Editing a minibinder against formamidopyrimidine-DNA glycosylase

The target is formamidopyrimidine-DNA glycosylase from the Parcubacteria group.

Target sequence: MPELPEVETTKRGLEKTVLGLAIKDVWTDLSTKDKRKRDTVANPRYFKVFKKEILNKKVISVERRAKNILINLSSGKTVLVHMKMTGYLFYGKNPKIKFAHVIFSLSNKYYLVFSDIRKFGKITLLDTKTAHDTKHLNNVGPEPLEKQFTITNLKLVKDPRARLKQF

Starting binder sequence: QPPNYIFLSRDMRRILRDFREFVENGGSPEQFYNLLMAFLADDDDDDGDEEPPEEDFIEVMRELLEIQREQDAFFASLQ

Predicted complex (target, then binder):
Amino acid sequence: MPELPEVETTKRGLEKTVLGLAIKDVWTDLSTKDKRKRDTVANPRYFKVFKKEILNKKVISVERRAKNILINLSSGKTVLVHMKMTGYLFYGKNPKIKFAHVIFSLSNKYYLVFSDIRKFGKITLLDTKTAHDTKHLNNVGPEPLEKQFTITNLKLVKDPRARLKQF
Amino acid sequence: QPPNYIFLSRDMRRILRDFREFVENGGSPEQFYNLLMAFLADDDDDDGDEEPPEEDFIEVMRELLEIQREQDAFFASLQ
Repeated sequence: MPELPEVETTKRGLEKTVLGLAIKDVWTDLSTKDKRKRDTVANPRYFKVFKKEILNKKVISVERRAKNILINLSSGKTVLVHMKMTGYLFYGKNPKIKFAHVIFSLSNKYYLVFSDIRKFGKITLLDTKTAHDTKHLNNVGPEPLEKQFTITNLKLVKDPRARLKQF
Repeated sequence: QPPNYIFLSRDMRRILRDFREFVENGGSPEQFYNLLMAFLADDDDDDGDEEPPEEDFIEVMRELLEIQREQDAFFASLQ
């Protein structure tokens, strides 16, 4: 299977693009009253502090822990990005992409864009010291026992003998 | 200048692969959209957002496939 390293290649690609860059601006269209999201960029009051804390800070490293991406900053803070089912990060010159919810403007005039087709992930700011504590990440728990959209379910629907509008 | 890059969630990688295979096997992108939206609607109690426009979804899926192909070719050329 020559494609097994592609997960690591995608992660390494993000490292090769954002490492050493400073964050010059951040934008979001997220705004929610959900109290469970109080300590995320989806809370406008939190976002104002978040933005102040990350402006002009350099990306010193990027890590992946399960569904989380950790962007460690020169200030000793870490941007935690938790990705949901339809979430993705985009790096490029054009920040006007569909489903963009958080846009980081970078010092090389490129953008790092958090997008999600339907559900929001979360973006929050952590102290790097506590962000690297395995107890914080080990207590994330296993993925929920949620229904998965998989090729197996899709193959059952798309089989010519069983082609249906539903699963 | 670095090319465009995407970093996909595990689930989004599966969805993108399934979209590619579904269309390559003669399925319509519109059928895939309807199947995915129906699947996601079963768990929509947490989701207050409206469904994405079908045309925008299909456009994004095609764009992500192209970026992924370009990204893979770029890293292969470095080996």

All structures and outcomes here come from comparing computer predictions of the interface, and none is measured.

What does D47N do to a binder loop where Asp47 has no lasting contact with the target? Predicted binding is essentially unchanged, so the starting design remains the running best. Asn47 only grazes the target's Arg36, which suggests that the charge at this position matters little.

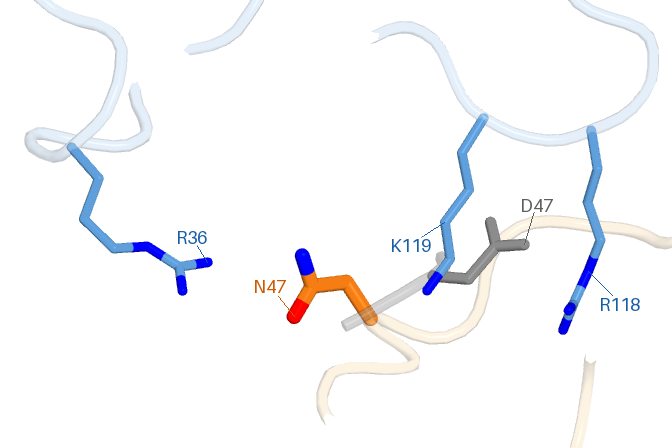
D47N, with the old side chain in gray, the new one in orange, and target residues Arg36, Arg118 and Lys119 in blue. Dashes in these pictures mark polar contacts in a single prediction; only those that persist from model to model count as bonds in the text.

Leu36, in the binder's second helix, rests against the target's Phe149, so how does L36K fare? It is predicted to bind worse and is dropped. Lys36 finds no steady partner, the binder shifts, and its Phe39 loses contact with target Met85 and Phe149. A charged side chain probably disrupts a hydrophobic patch that holds this helix in place.

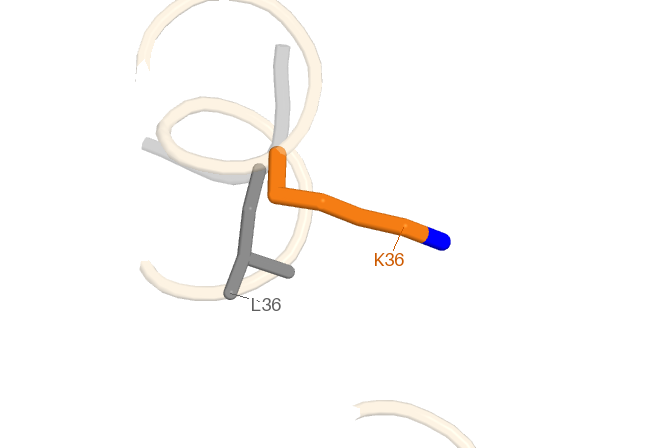
L36K, with the previous binder superimposed on the new pose.

What about L35E next door, where the binder's Leu35 just brushes target Phe149 and Leu154? This step is expected to enhance affinity and becomes the running best. Glu35 lies against target Phe149, Ile151 and Thr152, and hydrogen bonds to both the backbone and side chain of Thr152. Elsewhere, binder Asp45 gains a salt bridge to target Lys84. Glutamate may suit this loop because its carbon stem can pack while its tip accepts hydrogen bonds.

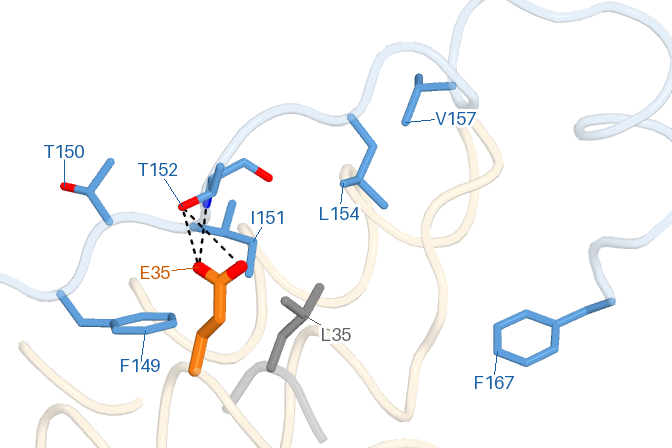
L35E, with target residues including Phe149, Ile151, Thr152 and Leu154.

How does the pair Y5F+R10P play out? Tyr5, on the binder's strand, touches target Gly13, Thr17 and Tyr91 and pairs with the Tyr91 backbone, while Arg10, at the start of the binder's first helix, has no regular partner. Predicted binding is stronger, and both edits join the running best. Phe5 keeps the Thr17 and Tyr91 contacts, and Pro10 skims target Ala66 and Lys67. Binder Ile6 now meets target Phe90, and binder Ser9 adds a hydrogen bond to the backbone of target Lys84. The tyrosine hydroxyl seems dispensable, and proline may steady the start of the helix, but neither edit can be credited alone.

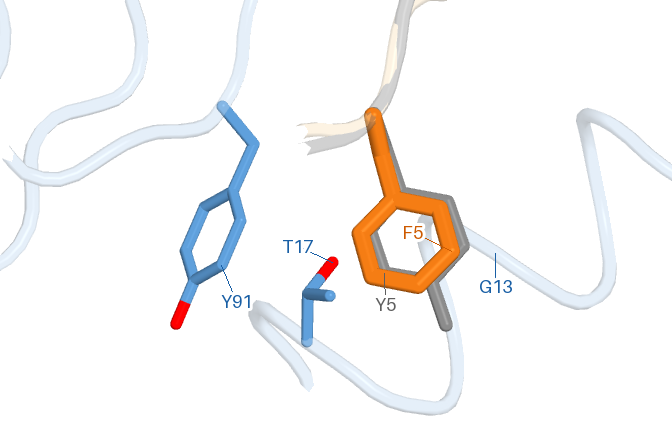
Y5F, with target residues Gly13, Thr17 and Tyr91.

What follows from E51W, at a binder loop position where Glu51 only just reaches target Arg118? The calculation disfavors it, and it is set aside. Trp51 does lie against target Thr86, Ile117 and Arg118, but the binder moves: its Phe32 loses target Ile151, and its Glu35 loses both Phe149 and Ile151. Making room for the large ring apparently costs more than the new contacts return.

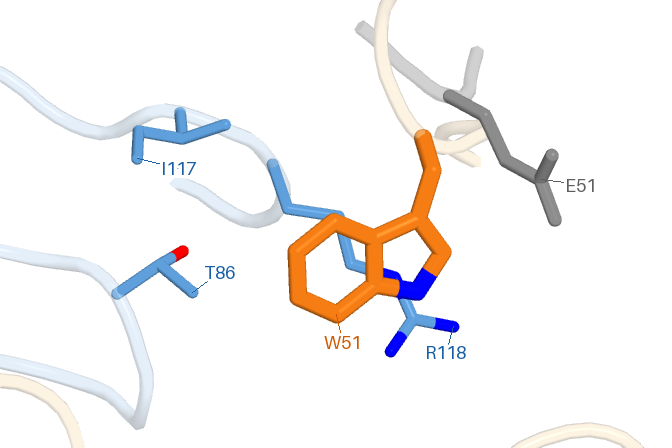
E51W, with target residues Thr86, Ile117 and Arg118.

Asn25, in the binder's first helix, makes glancing contact with target Val157, so what does N25M bring? Expected affinity stays about level, and the running best keeps asparagine. Met25 settles against target Val157 and Lys158, while binder Leu78 loses target Lys16. Extra packing at this spot seems to offer little net benefit.

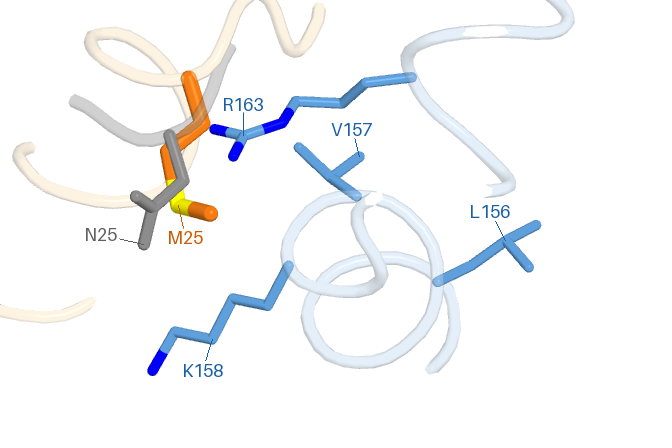
N25M, with target residues Leu156, Val157, Lys158 and Arg163.

How does F32M affect the binder's second helix, where Phe32 sits against target Phe149 and Ile151? The calculation has no real preference, so Phe32 stays. Methionine reaches the same partners, suggesting that hydrophobic bulk serves here with or without a ring.

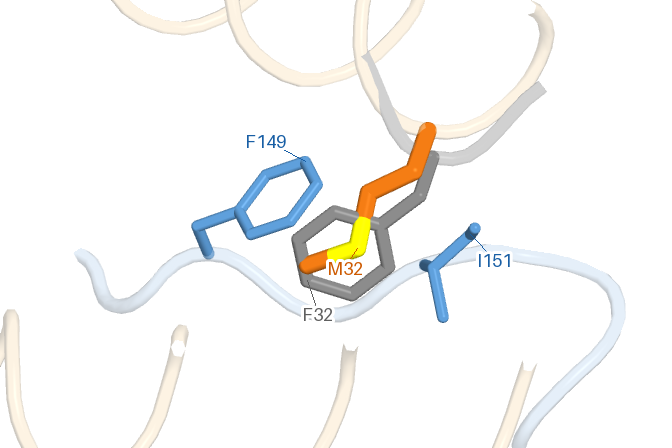
F32M, with target residues Phe149 and Ile151.

What happens with M12R+L64E? Met12, in the binder's first helix, shares a backbone hydrogen bond with target Met85 and touches Thr86 and Ile117, while Leu64, in its third helix, leans on target Tyr88. Predicted binding is far weaker, and neither edit is kept. Arg12 hydrogen bonds to the Thr86 backbone and Glu64 to Tyr88, but position 12 loses Met85 and Ile117, and binder Ser9 loses its hydrogen bonds to target Met85 and Gly87. Placing charges at these hydrophobic contacts probably disturbs the neighboring backbone bonds, though the blame cannot be divided between the edits.

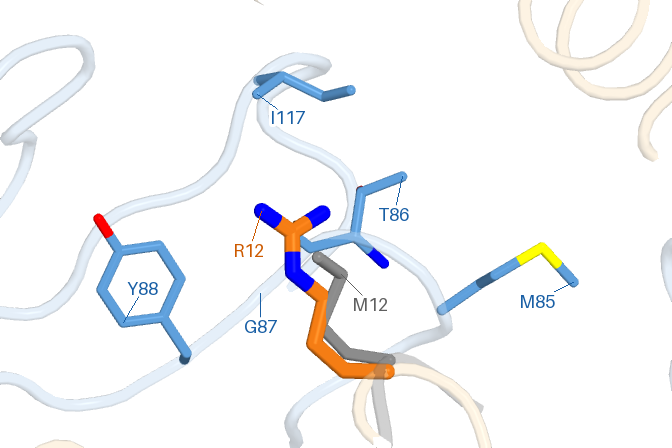
M12R, with target residues Met85, Thr86, Gly87, Tyr88 and Ile117.

What is the effect of R13K+Q79Y? Arg13, in the binder's first helix, forms a salt bridge with target Glu6 but also lies near the positive target residue Arg64, and the binder's terminal Gln79 grazes target Arg12. The pair is predicted to bind about as well as the running best and is not adopted. Lys13 retains only a light touch on Glu6, and Tyr79 still just grazes Arg12. Losing the salt bridge may be offset by less repulsion from Arg64.

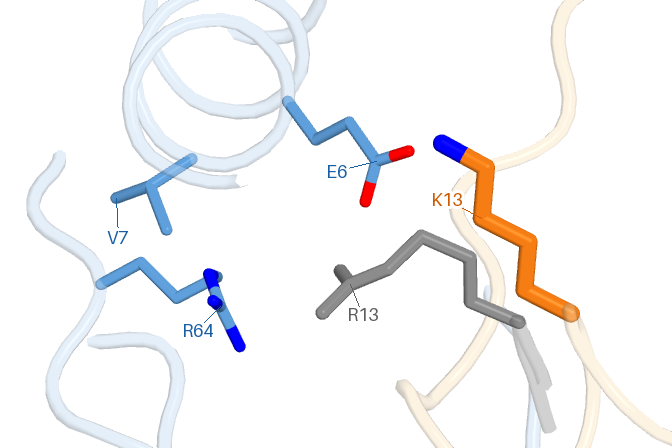
R13K, with target residues Glu6, Val7 and Arg64.

Ile6, on the binder's strand, lies against target Phe90, so where does I6Q lead? It is expected to reduce affinity, and isoleucine is retained. Gln6 makes only faint contact with target Leu89 and Phe90, and binder Leu40 and Phe75 lose target Met85 and Gly13, respectively. Isoleucine's branched, nonpolar side chain likely suits both the strand and its aromatic neighbor better.

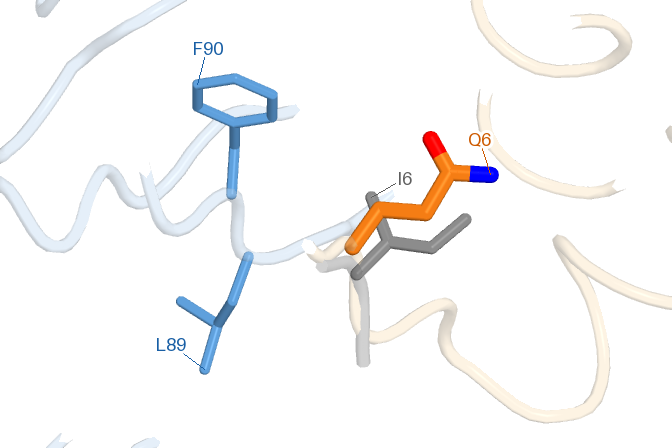
I6Q, with target residues Leu89 and Phe90.

How does the design respond to P10E+F74L? Binder Pro10 lightly touches target Ala66 and Lys67, and Phe74, in the binder's third helix, has no consistent contact. This variant is predicted to bind worse and is discarded. Glu10 lands near the similarly charged Glu6 of the target, while Leu74 remains without a partner. Repulsion or the loss of proline's rigidity could be responsible, although a contribution from F74L cannot be excluded.

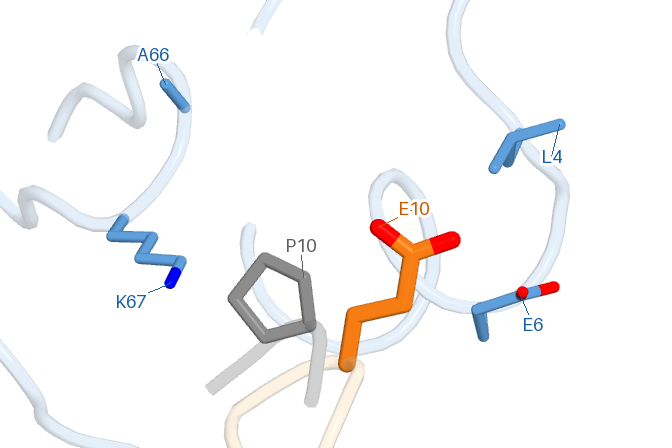
P10E, with target residues Leu4, Glu6, Ala66 and Lys67.

What comes of P3D, in the binder's opening loop, where Pro3 has no stable contact with the target? The calculation favors it, and it enters the running best. Asp3 merely brushes target Tyr91, Gly92 and Tyr110, so the contacts do not explain the gain.

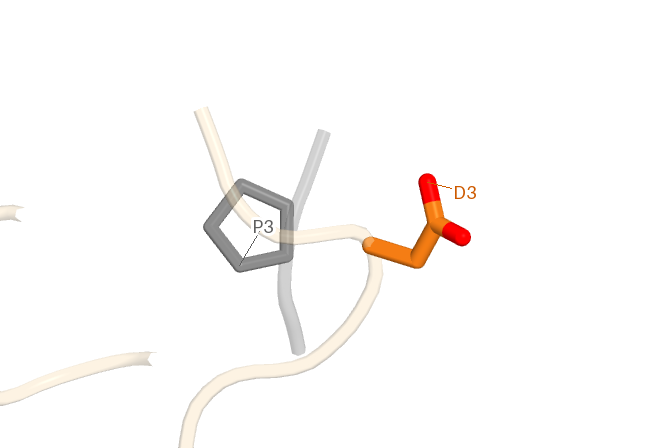
The binder's old and new side chains at P3D.

And what of E35H, given that binder Glu35 touches target Phe149 and Ile151 and hydrogen bonds to Thr152? Predicted binding holds roughly steady, and glutamate stays. His35 rests on target Phe149 and Leu154 and bonds to the Thr150 backbone. Taken with L35E, this suggests that the position rewards packing combined with a hydrogen bond, and does not require a negative charge.

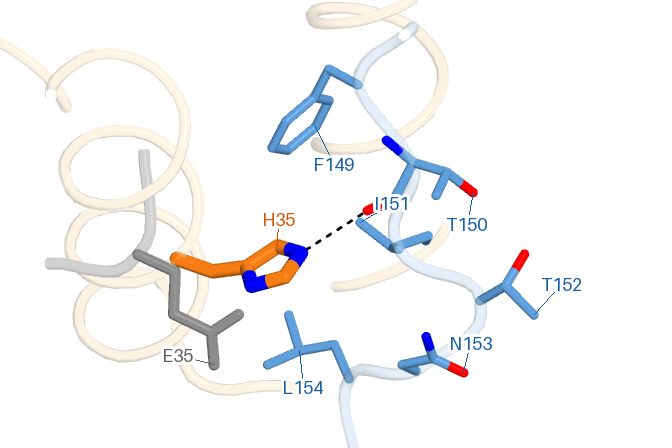
E35H, with target residues Phe149 through Leu154.

Arg14, in the binder's first helix, skims target Gln148, so how does R14K compare? Expected affinity is much the same, leaving the running best as it is. Lys14 hydrogen bonds to the backbone of target Phe149, but that bond may do little more than replace one with water.

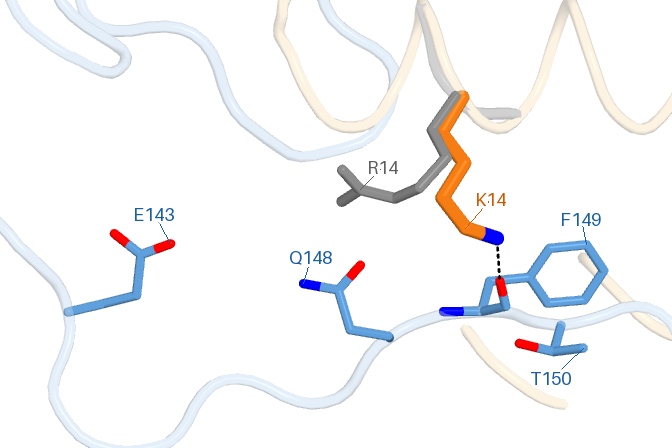
R14K, with target residues Glu143, Gln148, Phe149 and Thr150.

What does S9W+L64I do? Ser9, between the binder's strand and first helix, touches target Met83 and hydrogen bonds to the backbones of Lys84, Met85 and Gly87, while binder Leu64 contacts target Tyr88. The pair is predicted to bind far worse and is rejected. Trp9 reaches target Arg64, Lys67, Ile69, Met83 and Leu89, but the serine's hydrogen bonds vanish, as do bonds from the binder's backbone to target Arg118 and Lys119. Since Ile64 still meets Tyr88, tryptophan is the likelier cause, though it is not tested alone.

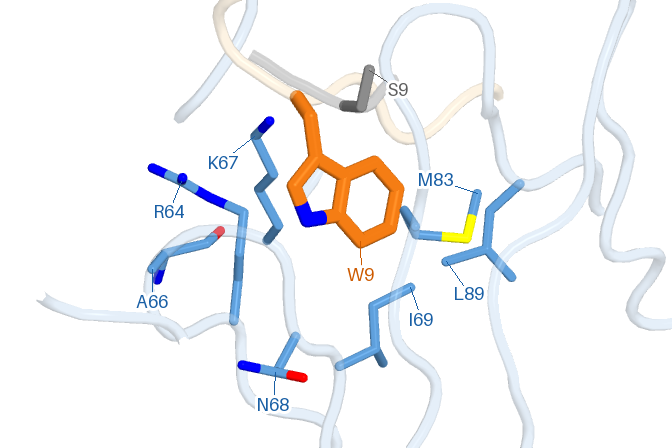
S9W, with target residues including Arg64, Lys67, Ile69, Met83 and Leu89.

The best design overall carries P3D+Y5F+R10P+L35E. It is predicted to bind far better than the start, and its interface is modelled with confidence.

Final binder sequence: QPDNFIFLSPDMRRILRDFREFVENGGSPEQFYNELMAFLADDDDDDGDEEPPEEDFIEVMRELLEIQREQDAFFASLQ

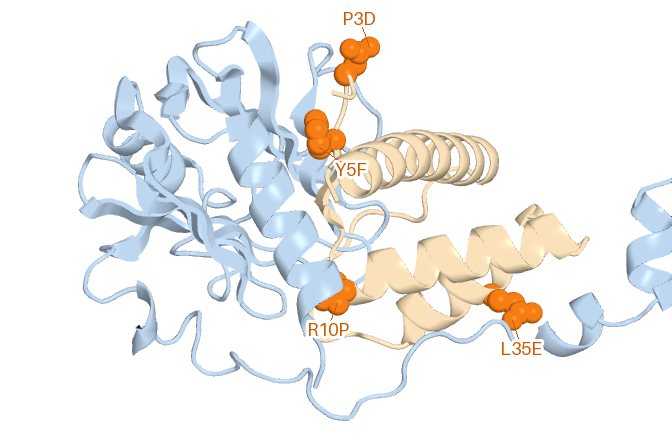
The final complex, with the target in pale blue, the binder in pale orange, and side chains that differ from the start as orange spheres.

For this target, the predictions favor a binder strand whose Phe5 and Phe7 pair with the backbones of target Tyr91 and Leu89, with a hydrophobic side chain at position 6 against target Phe90. Just beyond the strand, they appear to prefer a small hydrogen-bonding residue at binder position 9 and a nonpolar one at 12, both engaging the target's Met83 to Gly87 stretch. That evidence comes from paired edits, as does the support for the binder's Phe5 and Pro10. Aspartate is favored over proline at binder position 3, for unclear reasons.

Around target Phe149 and Ile151, the models favor hydrophobic packing from binder Leu36 and Phe39, accept phenylalanine or methionine at 32, and reward a side chain at 35 that both packs and hydrogen bonds, such as glutamate or histidine. They disfavor lysine at binder position 36, glutamine at 6 and tryptophan at 51, and probably also bulk at 9, an acid at 10, and charges placed together at 12 and 64. New contacts are not favored when they come at the cost of the existing backbone hydrogen bonds or the packing on target Phe149.